Mutations in a minibinder against a WGR domain-containing protein

The target was a WGR domain-containing protein from Micrococcaceae.

Target sequence: MSIIRMYHTADGASRPTHYREAWWEQETGEFILHHGPVGETGTTTVEQVADESEADSLLASLEQQNLADNYVDVDAVPHETFTVIIKFKGQAPTQVESTNAEKFSVAYSGLLGWRGLGTVDQWETATHEPAFLITVHTVHRNKAIKLAHEALKKTDFRSDRMQIERS

Starting binder sequence: KRYTAADLREELREAKRALRRYIETGDEDAGEEYKRRHRRIKDALRDQADDFADDDLRELRGALKRALMAYLLYNLTGNKDVFDQYVS

Structure prediction before any mutation:
């Protein structure tokens, strides 16, 4: 499945300011257009498209328009990384704690993705301390960091367990 | 309901009129009318494909695709010229 994910950096800005995304959901036949300012949920348009050939034609035309509008592919913009650290109590995480780490990662990935901010790696446990590590890749570190607490509220973790490590 | 090719051409004319109004004025109700009519035509072409000549299917599907492109590009850019560029 092809996806368009493209960014524009307004004159004078040091980070991308706008995103444009488009993709086709084969199971539902829905063509989704999602765009707006980085950090905001933006505008979503959903339309029914009959098959992959029609969807690919629409995607090609949209990509052409985005290039003309000074948008570039997501891989061509600078990215920043940081780590969310969530402490657990024992030497190894309990099943409940591991379930909540997964809940955090899913919630955070959704918050970041729908705002054009970035992605979250699979969580892992730290080597030398009792903590989960969640690595974040983003086009705007400060805006991504602000959403970590909102993602934590989707879990049973207390807020004092979370720490942000800027790399 | 069972649509003829003439029924769908009339529905397409009304869809184009609504799309033009949406693009020219920003009227959200016109945008929703376009989407409703577009869906109705697309569903009929899917559900009744065997009822239509191949030339009619090709014509109607092509017109729907061009209208959808204009709708999507207007939503992305605000460019009012897309109707004339894509919809005939």
């Amino acid at each position: 499945m092809s996806i368009i994910r493209m960014y524009h950096t307004a004159d004078g800005a040091s980070r991308p300011t706008h995103y444009r995304e488009a993709w086709w959901e084969q199971e539902t036949g829905e063509f989704i257009l999602h765009h707006g300012p980085v950090g905001e949920t933006g505008t979503t348009t959903v339309e029914q498209v009959a098959d992959e050939s029609e969807a690919d034609s629409l995607l090609a035309s949209l990509e052409q328009q985005n290039l003309a509008d000074n948008y570039v592919d997501v891989d061509a913009v600078p990215h920043e990384t940081f780590t969310v650290i969530i402490k657990f109590k024992g030497q190894a995480p309990t099943q409940v704690e591991s379930t909540n780490a997964e809940k955090f990662s899913v919630a955070y990935s959704g918050l970041l993705g729908w705002r054009g901010l970035g992605t979250v790696d699979q969580w892992e446990t730290a080597t030398h301390e009792p903590a989960f590590l969640i690595t974040v890749h983003t086009v705007h570190r400060n805006k991504a960091i602000k959403l970590a607490h909102e993602a934590l509220k989707k879990t049973d973790f207390r807020s004092d367990r979370m720490q942000i490590e800027r790399s | 309901k069972r649509y003829t090719a003439a029924d769908l051409r009339e529905e397409l004319r009304e869809a184009k009129r609504a799309l033009r109004r949406y693009i020219e004025t920003g009227d959200e109700d016109a945008g929703e009318e376009y989407k409703r009519r577009h869906r109705r035509i697309k569903d009929a072409l899917r559900d009744q494909a065997d009822d239509f000549a191949d030339d009619d299917l090709r014509e109607l599907r092509g017109a729907l695709k061009r209208a959808l492109m204009a709708y999507l590009l207007y939503n992305l850019t605000g460019n009012k010229d897309v109707f004339d560029q894509y919809v005939s």

All structures and changes in binding described here were predicted, and none was measured.

The first variant combined L68->F, M69->S and L76->T in binder helix 3 and was computed to be strongly unfavorable, so the starting design remained the parent sequence. In the parent, L68 lay against target E47, M69 against target L58 and S61, and L76 against target R20, L33 and H35. The variant could not be placed reliably on the target. Replacing two nonpolar side chains with small polar ones may have contributed, but no single mutation could be blamed.

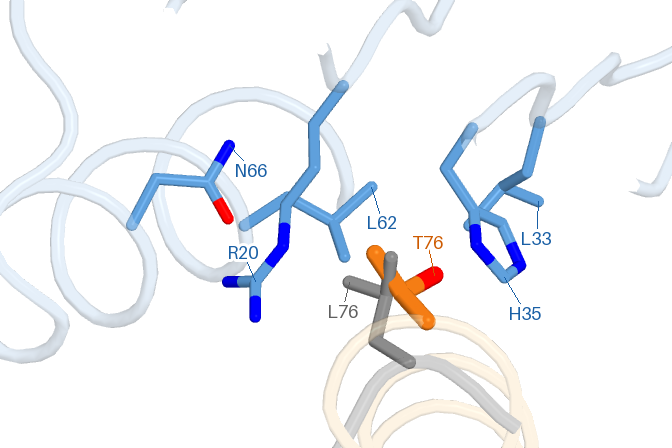
L76->T near target R20, L33 and H35, with the old side chain in gray, the new one in orange and target residues in blue. Each close-up shows one of several predicted models, with close polar atoms joined by dashes; the text counts only contacts that most of the models share.

K42->R, in helix 2, was computed to be neutral and was not kept. The lysine had contacted target Q48 and formed a salt bridge with target E54. Arginine stayed against Q48 and traded the salt bridge for a hydrogen bond to the Q48 backbone, apparently an even exchange.

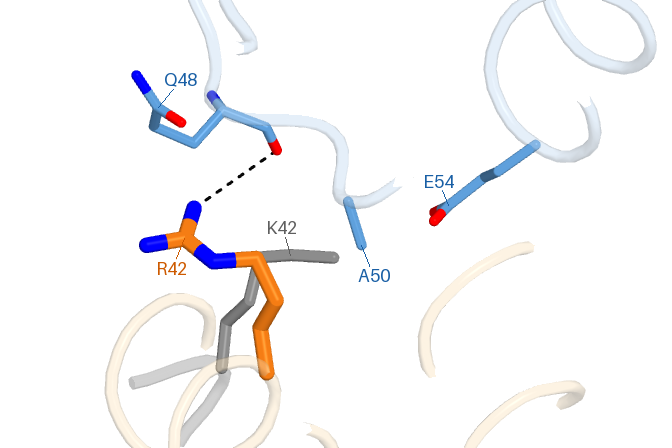
K42->R beside target Q48, A50 and E54.

Together, R39->V, L72->R and N75->Y were computed to be unfavorable and were discarded. Binder R39 had only grazed target Q48, as N75 had target H35 and T45, whereas L72 sat on target F31, L33 and L58. No dependable binding mode emerged, and a charge facing that hydrophobic patch was one plausible cause.

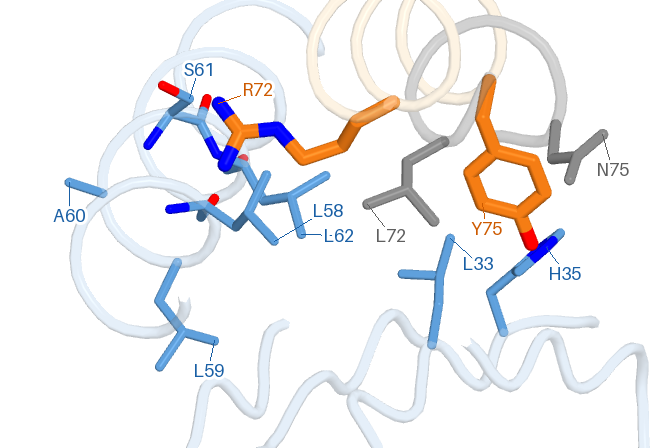
L72->R and N75->Y, overlaid on the parent pose, near target L33, H35 and L58.

A variant carrying I23->F, K35->R and L76->Q was also computed to be unfavorable and was dropped. In the parent, I23 in helix 1 had no persistent target contact, and K35 in helix 2 only brushed target E47. The variant's placement was uncertain, but L76, resting on the target's strands, seemed to have had the most to lose.

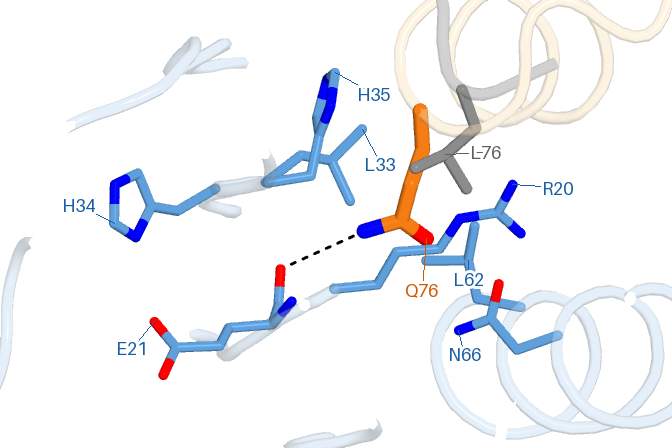
L76->Q near target R20, L33 and H35.

The computed effect of N75->E in helix 3 was negligible, and asparagine stayed. Both side chains made only glancing contact with target H35 and T45, suggesting that the added charge found no useful partner.

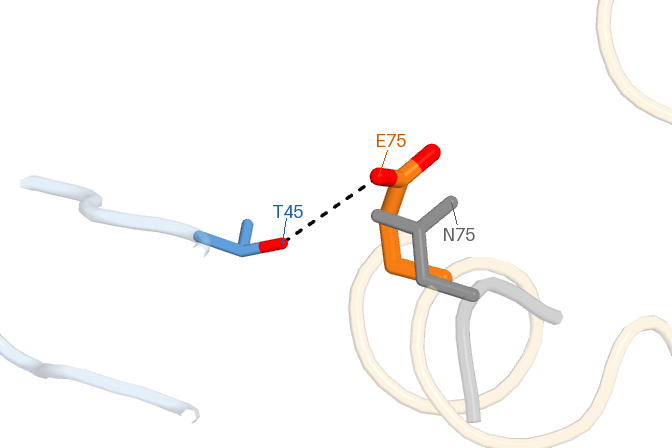
N75->E beside target T45.

Combining K42->S, L68->E and L76->Q was computed to be highly unfavorable, leaving the parent sequence unchanged. No reliable complex was obtained. Serine could not reproduce the salt bridge to target E54, glutamate at 68 may have repelled target E47, and glutamine at 76 would have offered a polar group to target L33.

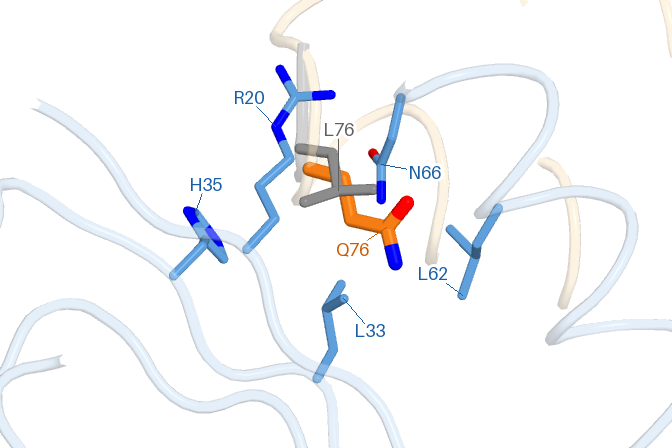
L76->Q, overlaid on the parent pose, near target R20, L33 and H35.

The helix 3 mutations L72->I, L73->Y and L76->V were computed to be unfavorable as a set and were rejected. The original leucines had covered the surface around target L33 and, through L73, target Q65. Although the replacements were largely hydrophobic, the variant had no well-defined pose, which suggested that side-chain shape also mattered. The lower helix propensity of isoleucine and valine was another possible factor.

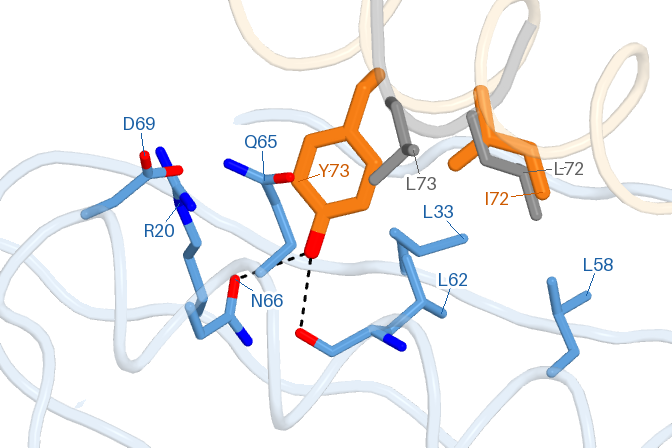
L72->I and L73->Y near target L33, L58, L62 and Q65.

On its own, R39->N was computed to be neutral and was not adopted. The arginine's marginal contact with target Q48 disappeared, implying that it had contributed little.

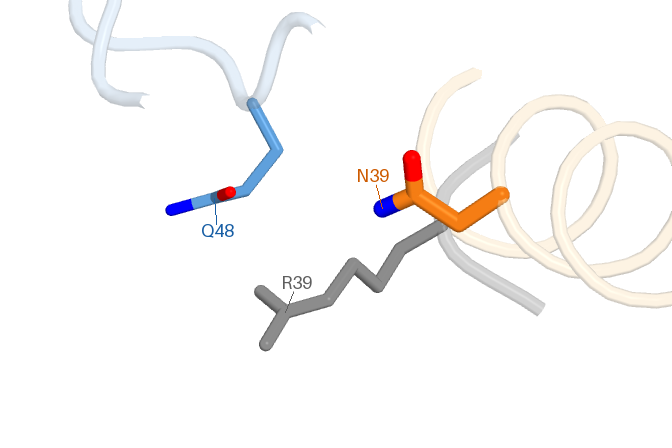
R39->N near target Q48.

When R39->N and K42->R were joined by L72->Y, the result was computed to be unfavorable, and the parent was retained. The first two had each been neutral alone, which pointed to the tyrosine, although a combined effect remained possible. Its larger, hydroxyl-bearing ring may have fitted poorly on target F31, L33 and L58, but the modelled complex was too uncertain to confirm this.

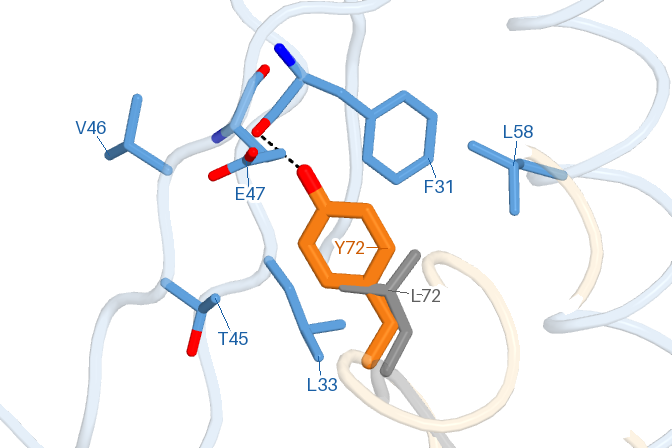
L72->Y among target F31, L33, E47 and L58.

K35->R alone was computed to be favorable and entered the parent sequence. Where lysine had scarcely reached target E47, arginine lay against it, formed a salt bridge with it and hydrogen-bonded to the backbone of target V46. Since the charge was unchanged, the gain probably came from the longer reach and multiple hydrogen-bond donors of the guanidinium group. Any such benefit had been masked in the earlier combination with I23->F and L76->Q.

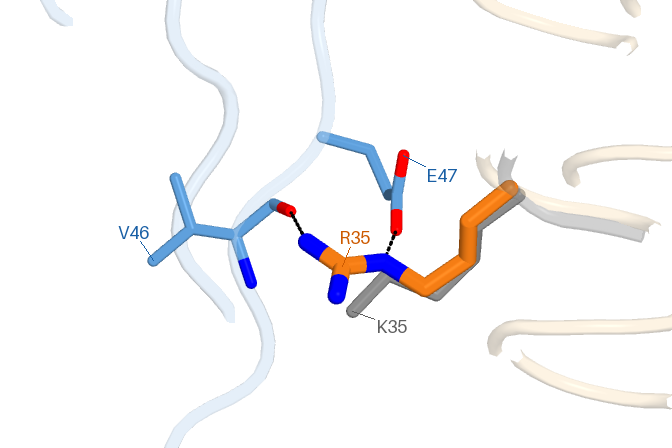
K35->R beside target V46 and E47.

Against this new parent, A53->P made no appreciable computed difference and was left out. The position lay in a binder loop, where neither residue consistently touched the target.

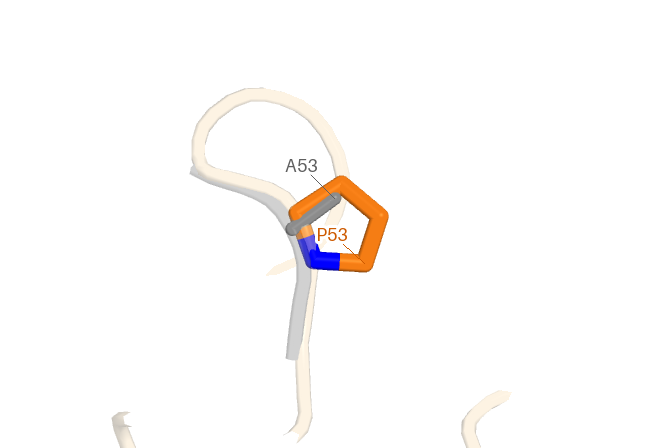
A53->P, with no target residue close enough to be drawn.

The set R39->L, K42->L and M69->I was computed to be strongly favorable, and all three mutations were carried forward. L39 rested on target Q48, which the arginine had only grazed. L42 gave up the salt bridge to target E54 and lay across target Q48, V49 and A50, while I69 kept the contact with target L58 but not S61. Elsewhere, binder H38 gained a hydrogen bond to the backbone of target Q48, and binder L68 reached target L58. Nonpolar side chains may have seated helix 2 more snugly against the target's strand and loop, though the individual contributions were not separated.

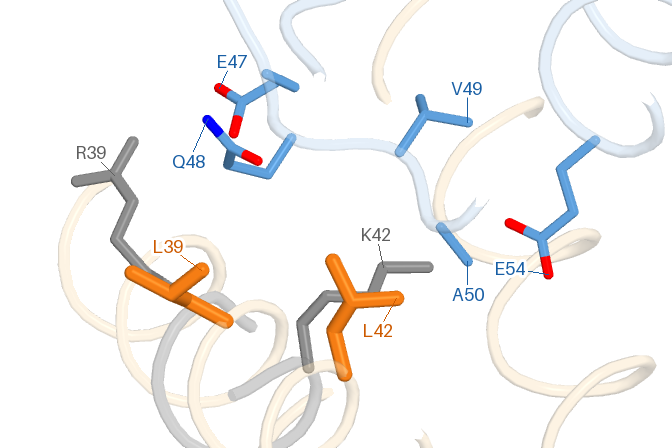
K42->L and R39->L near target Q48, V49, A50 and E54.

T77->S in helix 3 was computed to be markedly unfavorable and was not kept. Threonine had leaned on target Q65, whereas serine only skimmed target Q65 and D69. Binder L73 gained contact with target L62, but L72 lost contact with target L33, and N75 lost a hydrogen bond that it made to target T45 in the parent. The threonine methyl group thus appeared to help position the whole helix.

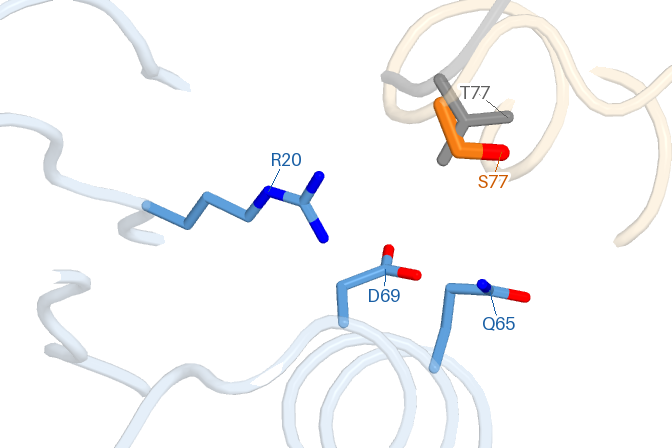
T77->S near target R20, Q65 and D69.

For L42->W, the computed change was strongly unfavorable, and leucine was retained. Tryptophan still touched target Q48 and A50 but no longer V49, and the hydrogen bond from binder N75 to target T45 disappeared. The bulky ring may have shifted the binder enough to disturb helix 3.

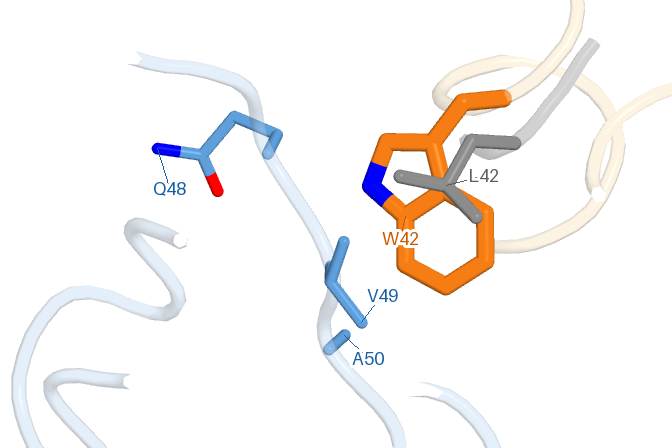
L42->W beside target Q48, V49 and A50.

A variant with R35->V, L39->V and L68->W was computed to be very unfavorable and was discarded. The binder adopted a different pose, in which neither valine maintained contact with the target, so the interactions of these positions with target V46, E47 and Q48 were lost. W68 hydrogen-bonded to target E54 instead of resting on target E47 and L58. The shorter side chains, the added bulk or both could have driven the rearrangement.

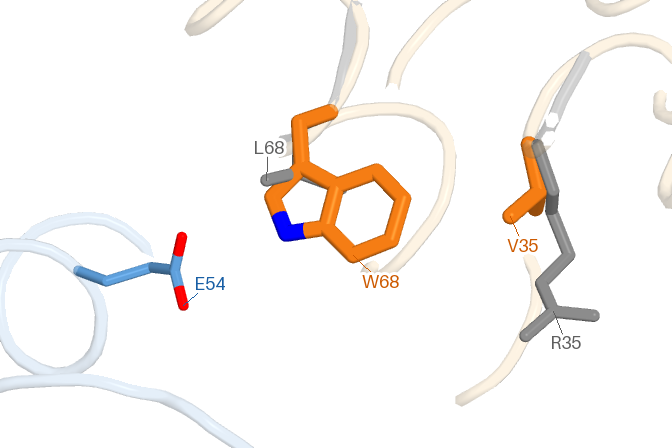
L68->W and R35->V with target E54, the parent binder overlaid on the variant's pose.

L42->Y was computed to be strongly unfavorable and was not adopted. Like leucine, tyrosine contacted target Q48, V49 and A50, although binder K65 lost its hydrogen bond to target S57. The contacts did not fully explain so large an effect, but together with the tryptophan result it suggested that large aromatic rings fitted this site poorly.

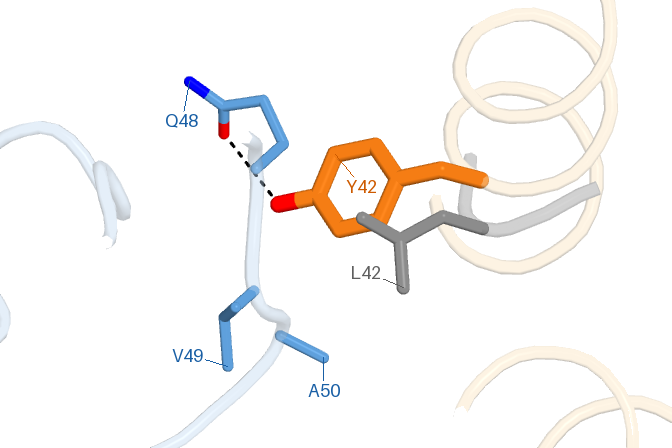
L42->Y beside target Q48, V49 and A50.

The best design overall carried K35->R, R39->L, K42->L and M69->I, and its predicted binding was far more favorable than that of the starting design.

Final binder sequence: KRYTAADLREELREAKRALRRYIETGDEDAGEEYRRRHLRILDALRDQADDFADDDLRELRGALKRALIAYLLYNLTGNKDVFDQYVS

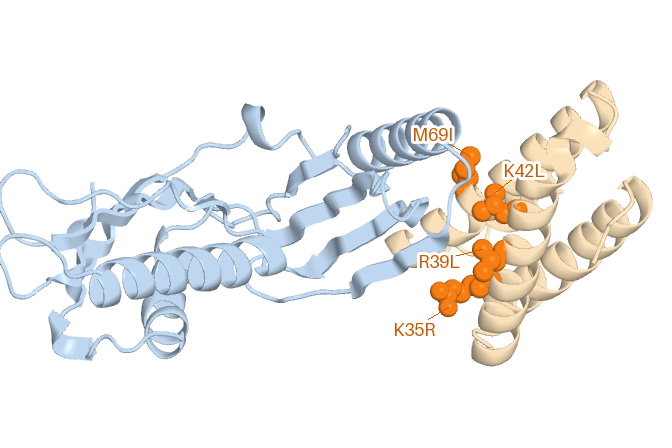
The final complex, with the target in pale blue, the binder in pale orange and the side chains that differ from the start as orange spheres.

Overall, the predictions favored a binder that engaged this target with two helices. On helix 2, they favored arginine at 35 to pair with target E47 and the V46 backbone, and leucines at 39 and 42 along target Q48 to A50, supported by a hydrogen bond from binder H38. On helix 3, the preferred design placed aliphatic side chains at 68, 69, 72 and 76 over the surface around target F31, L33, H35 and L58, with L73 and T77 against target Q65. Binder K65, Y71 and N75 added hydrogen bonds to target S57, E47 and T45, respectively. The predictions argued against large aromatics at 42 and serine at 77 and, on the weaker evidence of combined mutations, against polar, aromatic or beta-branched replacements for the helix 3 leucines.